# Editing an antibody Fv against a NIPSNAP domain-containing protein

The target is a NIPSNAP domain-containing protein from Burkholderiales. Its site is a largely helical surface, where small and aliphatic side chains lie between two glutamates.

Target sequence: MLYEMRTYTLKPGQTARWLDLYEAHALPVLLATEGMTLIGYFRTDVGPLNRVIHIWAYPDLAARTRALESLARNPAWTRDFLPQAHPCLESQENLLMSGVRFSPLQ

Starting Fv: VH: QVQLQQSGPELVRPGVSVKISCKGSGYTFTSGAIHWVKQSHAESLEWIGVIDPSNLETNYNQKFKDKATMTVDISSSTAYLELARLTSEDSAIYYCARSRRRKDPLKYWGQGTLVTVSS VL: DIVMTQTPKFLLVSAGDKVTITCKASQSIRFYLTWYQQKPGQSPKLLIYYAFIRRTGVPDRFTGSGYGTDFTFTISTVQAEDLAVYFCQQNYSFPFTFGGGTKVEIK

Structure prediction before any mutation:
Amino acid sequence: MLYEMRTYTLKPGQTARWLDLYEAHALPVLLATEGMTLIGYFRTDVGPLNRVIHIWAYPDLAARTRALESLARNPAWTRDFLPQAHPCLESQENLLMSGVRFSPLQ
Amino acid sequence: QVQLQQSGPELVRPGVSVKISCKGSGYTFTSGAIHWVKQSHAESLEWIGVIDPSNLETNYNQKFKDKATMTVDISSSTAYLELARLTSEDSAIYYCARSRRRKDPLKYWGQGTLVTVSS
Amino acid sequence: DIVMTQTPKFLLVSAGDKVTITCKASQSIRFYLTWYQQKPGQSPKLLIYYAFIRRTGVPDRFTGSGYGTDFTFTISTVQAEDLAVYFCQQNYSFPFTFGGGTKVEIK
């Protein structure tokens, strides 16, 4: 399994709007995308504020590539979500990760 | 190529039990949950419950809790629905359907099993 | 239990007409709504899930929309092979519940 942690820093005051947009327009598309599994979706309560952190699993890198290509071709993603979402974002980071031998997720 | 093949029609008398089978093929049986759905007539669908073969967890519609029992046999990739103490109200077509997880959409359906309860 | 109220119960239309079916949930189900087509003598066939996602192989004339409690299913240009009963179903919470169905007949 390949794991991806995505960290998005949102503009101040935009977290609630982001979560509403994401649930209504992004989450259905992502849950329907082959090869993607949501591990968890979090927001920061203490520490660097205005962040959401979400972790996804893929069978392998090829599956992730196909999933991202599928999203890029999907108008529900490119037309209906991204234009509303981008104005809420300050920055974004991602990490591709592997489970270690003692992790319950490998 | 996921397929669900159900057992054939049942004509039974009131008061007996019936056990319907649903054999899954074209996928790893423990990778999806099996739901059961009752169709009493063309415009009446009722969800009976779901069983997860990977951990044997079940969720029953309370309406069917004392009527229906769901089991699986992992070695034969087969799910079963047992209906107890049949009455005329149990006459219906019974479908099995597969989802990836218990609350996921029902993408694959069996052909249905007609149960007729006659006096 | 979440009650799904589906309207209308019957539609008689001509080929090429637009078909609109509505489904109302008794409480919010967010986007967890599925639309099925059942042709005579067949099992239900999933057409649309998560309110608006078409299953692979489903023609573009079938669309879904809605969020929360009010949902719409549309056939933009109905064809003779679309003769069926259509059902909505919520998969938000157990027990899963279905709408009462809409029978679509073509003149």
């Amino acid at each position: 399994m390949l794991y991806e942690m995505r960290t998005y820093t949102l503009k101040p005051g935009q977290t609630a709007r982001w979560l509403d947009l994401y649930e209504a327009h992004a989450l259905p598309v992502l849950l329907a995308t082959e090869g993607m599994t949501l591990i968890g979706y979090f927001r920061t309560d203490v520490g660097p504020l205005n962040r959401v952190i979400h972790i996804w699993a893929y069978p392998d890198l090829a599956a992730r590539t196909r999933a991202l290509e599928s999203l890029a071709r999907n108008p529900a993603w490119t037309r209906d979500f991204l234009p509303q979402a981008h104005p809420c974002l300050e920055s974004q980071e991602n990490l591709l990760m592997s489970g270690v031998r003692f992790s319950p997720l490998q | 190529q996921v397929q669900l093949q159900q057992s054939g029609p049942e004509l039974v008398r009131p008061g007996v039990s019936v056990k319907i089978s649903c054999k899954g093929s074209g996928y790893t049986f423990t990778s999806g949950a099996i739901h059961w759905v009752k169709q009493s007539h063309a415009e009446s669908l009722e969800w009976i419950g779901v069983i997860d073969p990977s951990n044997l967890e079940t969720n029953y519609n309370q309406k069917f809790k004392d009527k229906a029992t769901m089991t699986v046999d992992i070695s034969s990739s087969t799910a079963y629905l047992e209906l107890a103490r049949l009455t005329s109200e149990d006459s219906a077509i019974y479908y099995c359907a597969r989802s990836r997880r218990r609350k996921d959409p029902l993408k694959y359906w069996g052909q249905g099993t007609l149960v007729t309860v006659s006096s | 239990d979440i009650v799904m109220t589906q309207t209308p119960k019957f539609l008689l239309v001509s080929a090429g007409d637009k078909v609109t079916i509505t489904c109302k949930a008794s409480q919010s189900i967010r986007f967890y709504l599925t639309w099925y087509q059942q042709k005579p003598g067949q099992s239900p066939k999933l057409l649309i899930y998560y309110a608006f996602i078409r299953r692979t192989g489903v023609p573009d004339r079938f669309t879904g929309s809605g969020y929360g409690t009010d949902f719409t299913f549309t056939i933009s240009t109905v064809q003779a092979e679309d003769l069926a009963v259509y059902f909505c179903q919520q998969n938000y919470s157990f027990p899963f519940t279905f709408g009462g169905g809409t029978k679509v007949e073509i003149k």

All structures and rankings here are computational predictions, and none is confirmed by experiment. Numbering is sequential along each chain, and antibody residues are labelled heavy or light.

The starting Fv leans on its light chain. Light F31, Y50, F52 and I53 together cover target L27, P28, V29, L31 and A32, while light R30 forms a salt bridge with target E23. Each design is made from, and compared with, the best so far, called the reference.

## Heavy R100P and R101Q, light R30Y and F31Y

With these CDR-H3 and CDR-L1 edits, the design ranks lower, and its placement is uncertain. The heavy arginines have little target contact to lose, but tyrosine at light 30 cannot keep the salt bridge to target E23, which may contribute.

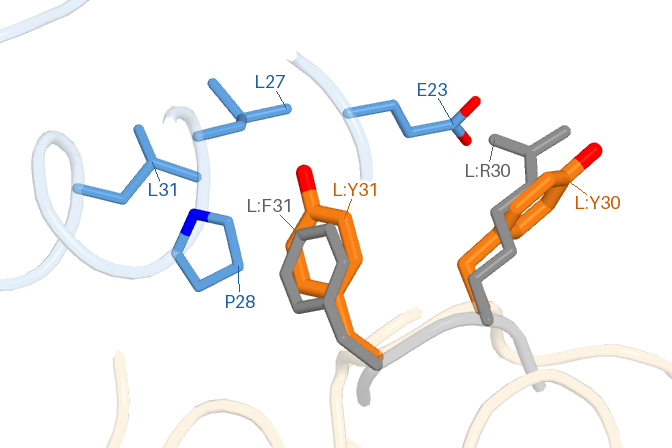
Light F31Y and R30Y beside target E23, L27, P28 and L31, with old side chains gray, new ones orange and target residues blue. Each close-up shows one of several predicted models, with close polar atoms joined by dashes; the text counts only contacts that most of the models share.

## Light R30Q, F31Y, Y49F and I53Y

This combination also ranks lower. No reliable pose emerges, but the edits remove the charge facing target E23 and put a bulky ring where light I53 fits against target P28, V29 and A32.

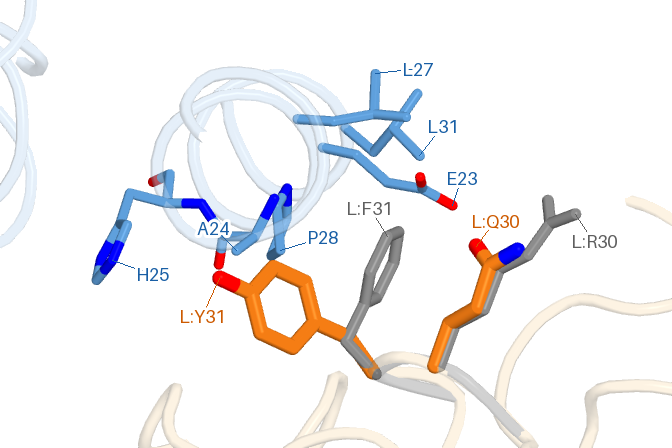
Light F31Y and R30Q, overlaid on the reference pose, near target E23, L27, P28 and L31.

## Light F31W, Y49L, Y50W and F52L

Resizing these four aromatics lowers the rank and leaves the pose unresolved. The original rings cover the helix around target P28 and A32. Their replacements remain hydrophobic, suggesting that shape matters too.

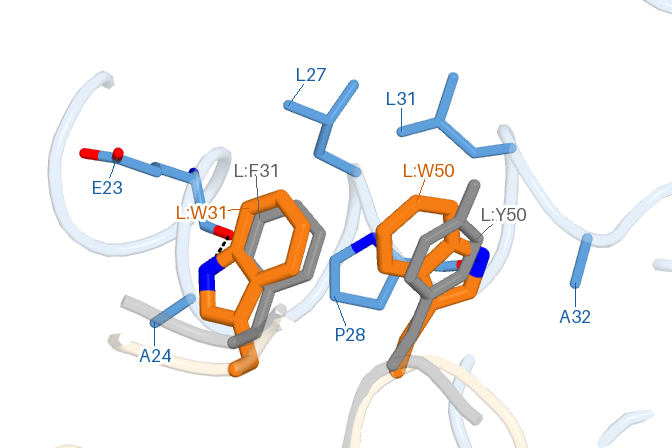
Light F31W and Y50W beside target L27, P28, L31 and A32.

## Heavy R100N and R101K, light F31W and Y49S

The design carrying these edits ranks lower, with no dependable placement. Tryptophan may crowd the spot light F31 occupies against target L27 and P28, while serine at light 49 may fall short of target A32.

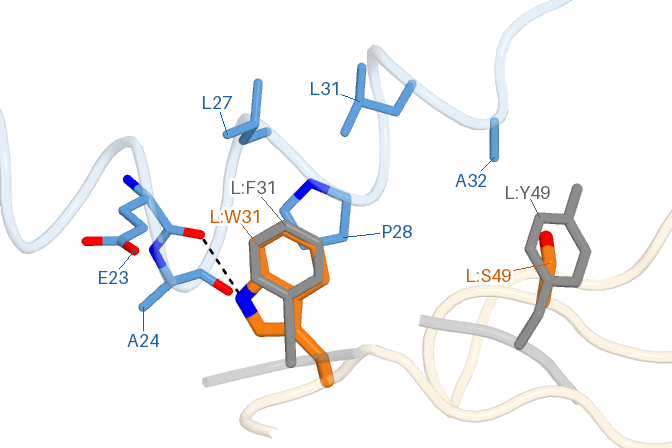
Light F31W and Y49S with target L27, P28, L31 and A32.

## Heavy L106P and K107L, light F52P and I53V

Together these edits rank lower. The heavy positions have no stable target contact in the reference, whereas both light residues rest on target P28 and V29. The new pose is uncertain, but smaller side chains would cover less, and prolines could distort the loops.

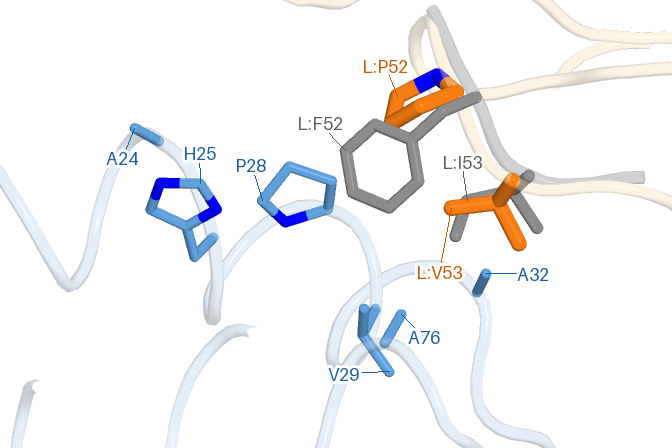
Light I53V and F52P near target P28, V29 and A32.

## Light R30I, Y49F, Y50R and F52Y

A lower rank follows these edits, and the Fv cannot be placed reliably. Possible costs include losing the salt bridge to target E23 and introducing a charge where light Y50 covers nonpolar target P28, L31 and A32.

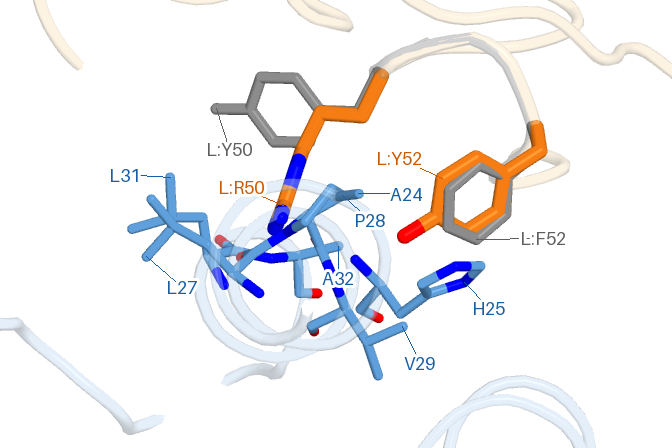
Light F52Y and Y50R, overlaid on the reference pose, near target P28, V29, L31 and A32.

## Light F52W

Light F52W ranks far higher and becomes the reference. The larger CDR-L2 ring keeps target P28 and V29 and also reaches target A76, plausibly covering nonpolar surface that phenylalanine leaves open. Elsewhere, heavy R100 gains a hydrogen bond to the backbone of target M36, and heavy R101 settles against target T37. The gain belongs to this one edit, though part may come through better seating of CDR-H3.

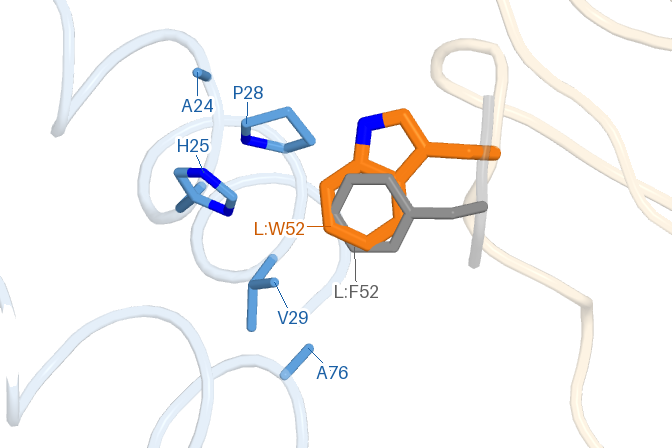
Light F52W with target P28, V29 and A76.

## Heavy R100Q, light R30K, F31Y and Y50G

Against the new reference, this set ranks far lower and lacks a trustworthy pose. Glycine deletes the ring covering target P28, L31 and A32, and the arginines that engage target M36 and E23 are both replaced.

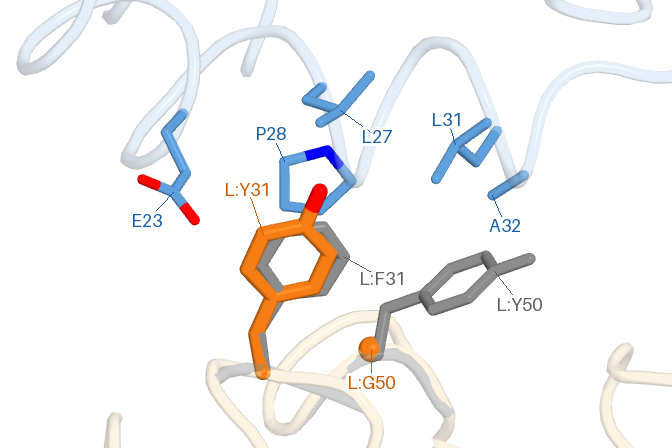
Light F31Y and Y50G, overlaid on the reference pose, beside target E23, P28, L31 and A32.

## Heavy K107I, light F31L, Y49F and Y50W

These hydrophobic replacements rank far lower. Isoleucine cannot keep the salt bridge from heavy K107 to target E34, and the light edits reshape the side chains over target P28, L31 and A32. With the pose unresolved, the cause stays open.

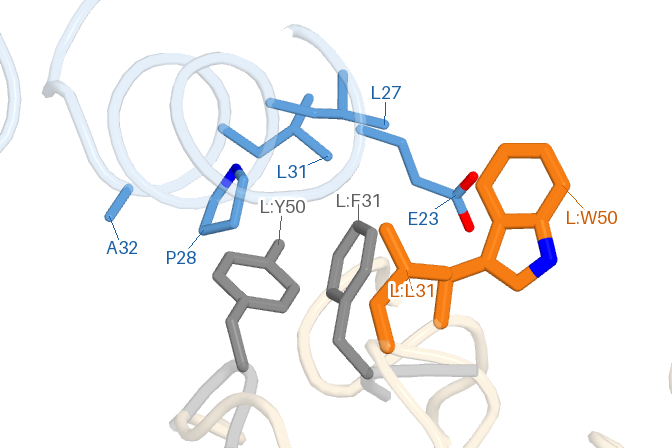
Light F31L and Y50W near target L27, P28, L31 and A32.

## Heavy R101K, light R30G, Y32F and Y50F

This design ranks far lower, without a settled placement. Three edits are conservative, although they affect residues near target T37 and L31. Light R30G is more drastic, removing the side chain that pairs with target E23.

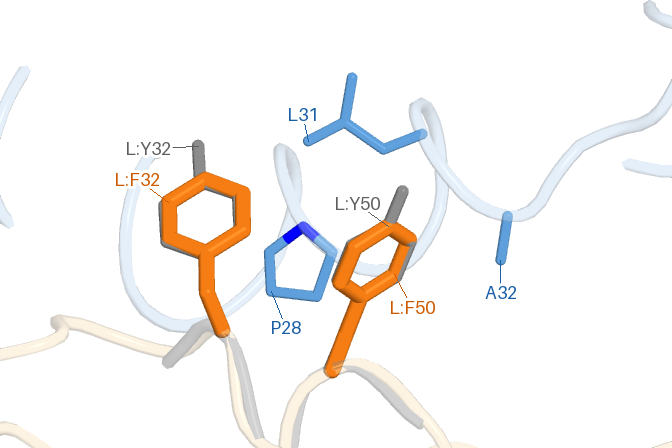
Light Y50F and Y32F, overlaid on the reference pose, with target P28, L31 and A32.

## Light R30Q

On its own, light R30Q ranks far lower, and the pose becomes unreliable. Glutamine can form hydrogen bonds, but it is shorter than arginine and uncharged. The salt bridge to target E23 therefore appears to be an anchor, and its loss may contribute to the earlier results with neutral residues here.

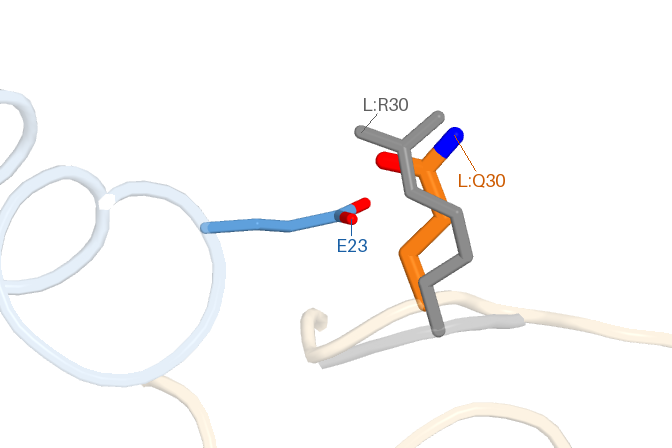
Light R30Q beside target E23.

## Light F31P, Y32I, Y49I and Y50D

Removing these four rings ranks the design far lower, with no clear pose. The likely costs are lost packing around target P28, L31 and A32 and an aspartate facing nonpolar surface.

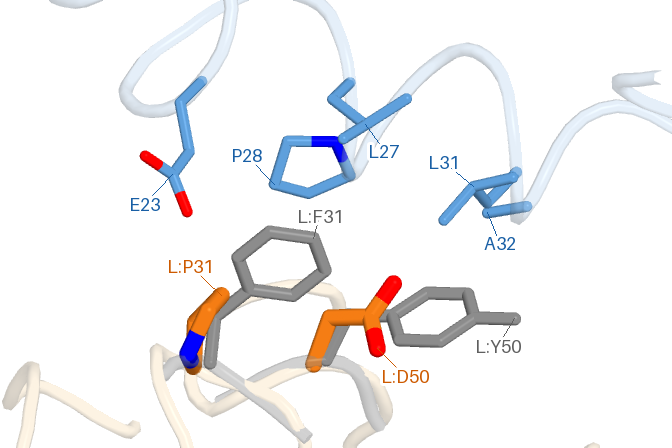
Light F31P and Y50D, overlaid on the reference pose, near target L27, P28, L31 and A32.

## Heavy L106M and K107L, light L33I and Y49E

This combination ranks higher, and all four edits carry forward. In the framework, light E49 still touches target A32, so a ring seems dispensable there. Heavy 106 and light 33 make no stable target contact before or after.

Heavy K107L gives up its salt bridge to target E34, but heavy R98 takes over the pairing. Heavy R100 moves its hydrogen bond from the backbone of target M36 to that of L31 and now lies against target A32. This rearrangement may explain the gain, which cannot be assigned to one edit.

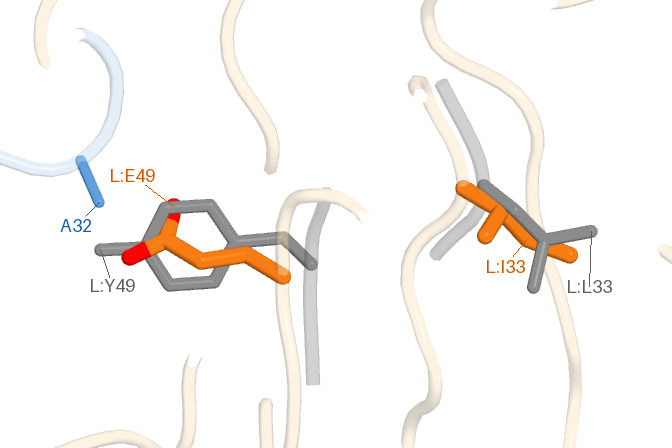
Light Y49E and L33I with target A32.

## Heavy R100F, light F31Q, Y32V and Y50I

With these edits the rank is far lower and the placement doubtful. Phenylalanine cannot supply arginine's hydrogen bond to the backbone of target L31, and three light-chain rings around that same leucine disappear.

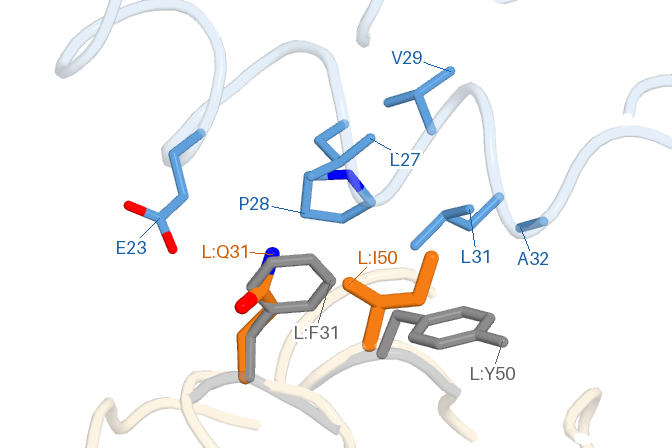
Light F31Q and Y50I, overlaid on the reference pose, beside target L27, P28, L31 and A32.

## Heavy S31N, L56G, R102I and K103Q

These heavy-chain edits rank higher and form the new reference. In CDR-H1, heavy N31 reaches target P59, where serine has no lasting contact. Heavy R100 adds a hydrogen bond to the backbone of target A32, and heavy R101 meets target L31. The other three edited positions have no stable target contact before or after, but may influence loop shape, so asparagine cannot take sole credit.

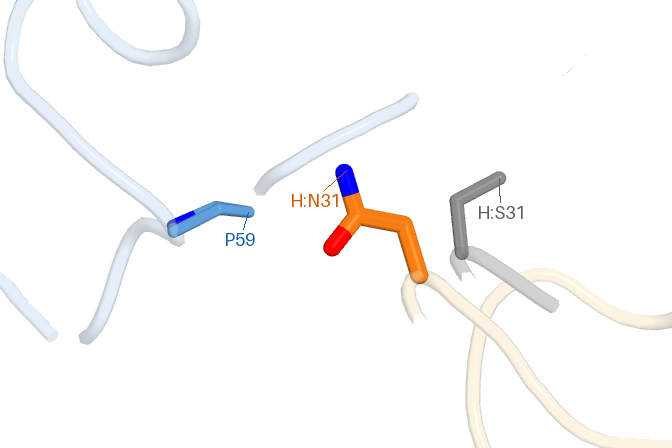
Heavy S31N beside target P59.

## Light I53L

Light I53L ranks lower, so isoleucine stays. Leucine keeps target V29 but loses target P28 and A32, and heavy N31 parts from target P59. Since the two side chains are isomers, branching close to the backbone seems to fit this helix better.

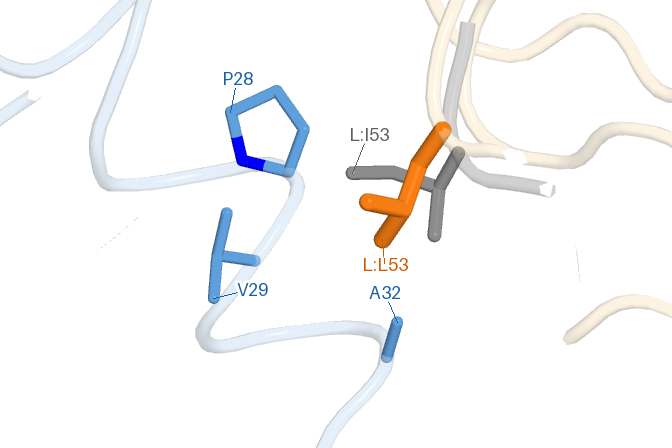
Light I53L with target P28, V29 and A32.

## The resulting Fv and the target's preferences

The best design combines heavy S31N, L56G, R102I, K103Q, L106M and K107L with light L33I, Y49E and F52W. It ranks far higher than the start, and its interface is predicted with confidence.

Final Fv: VH: QVQLQQSGPELVRPGVSVKISCKGSGYTFTNGAIHWVKQSHAESLEWIGVIDPSNGETNYNQKFKDKATMTVDISSSTAYLELARLTSEDSAIYYCARSRRIQDPMLYWGQGTLVTVSS VL: DIVMTQTPKFLLVSAGDKVTITCKASQSIRFYITWYQQKPGQSPKLLIEYAWIRRTGVPDRFTGSGYGTDFTFTISTVQAEDLAVYFCQQNYSFPFTFGGGTKVEIK

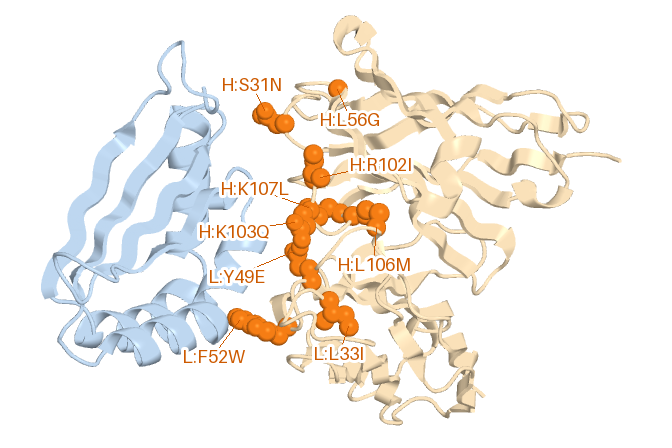
The final complex, with the target pale blue, the Fv pale orange and side chains that differ from the start as orange spheres.

The predictions favor a closely fitted hydrophobic cover over target L27, P28, V29, L31 and A32. It comprises aromatic light F31, Y32 and Y50, beta-branched light I53, and a tryptophan at light 52 that extends to target A76. Single edits support the choices at light 52 and 53, while the other rings are tested only in combinations.

Around this cover, the predictions favor arginines. Light R30 pairs with target E23, heavy R98 pairs with target E34, and heavy R100 and R101 between them hydrogen-bond to the backbone of target L31, A32 and M36. At the rim, light Y67 hydrogen-bonds to target E23 and heavy N31 touches target P59. The changes to avoid, on this computed evidence, are neutralizing light 30, moving the branch at light 53, and replacing several of the helix-facing rings at once.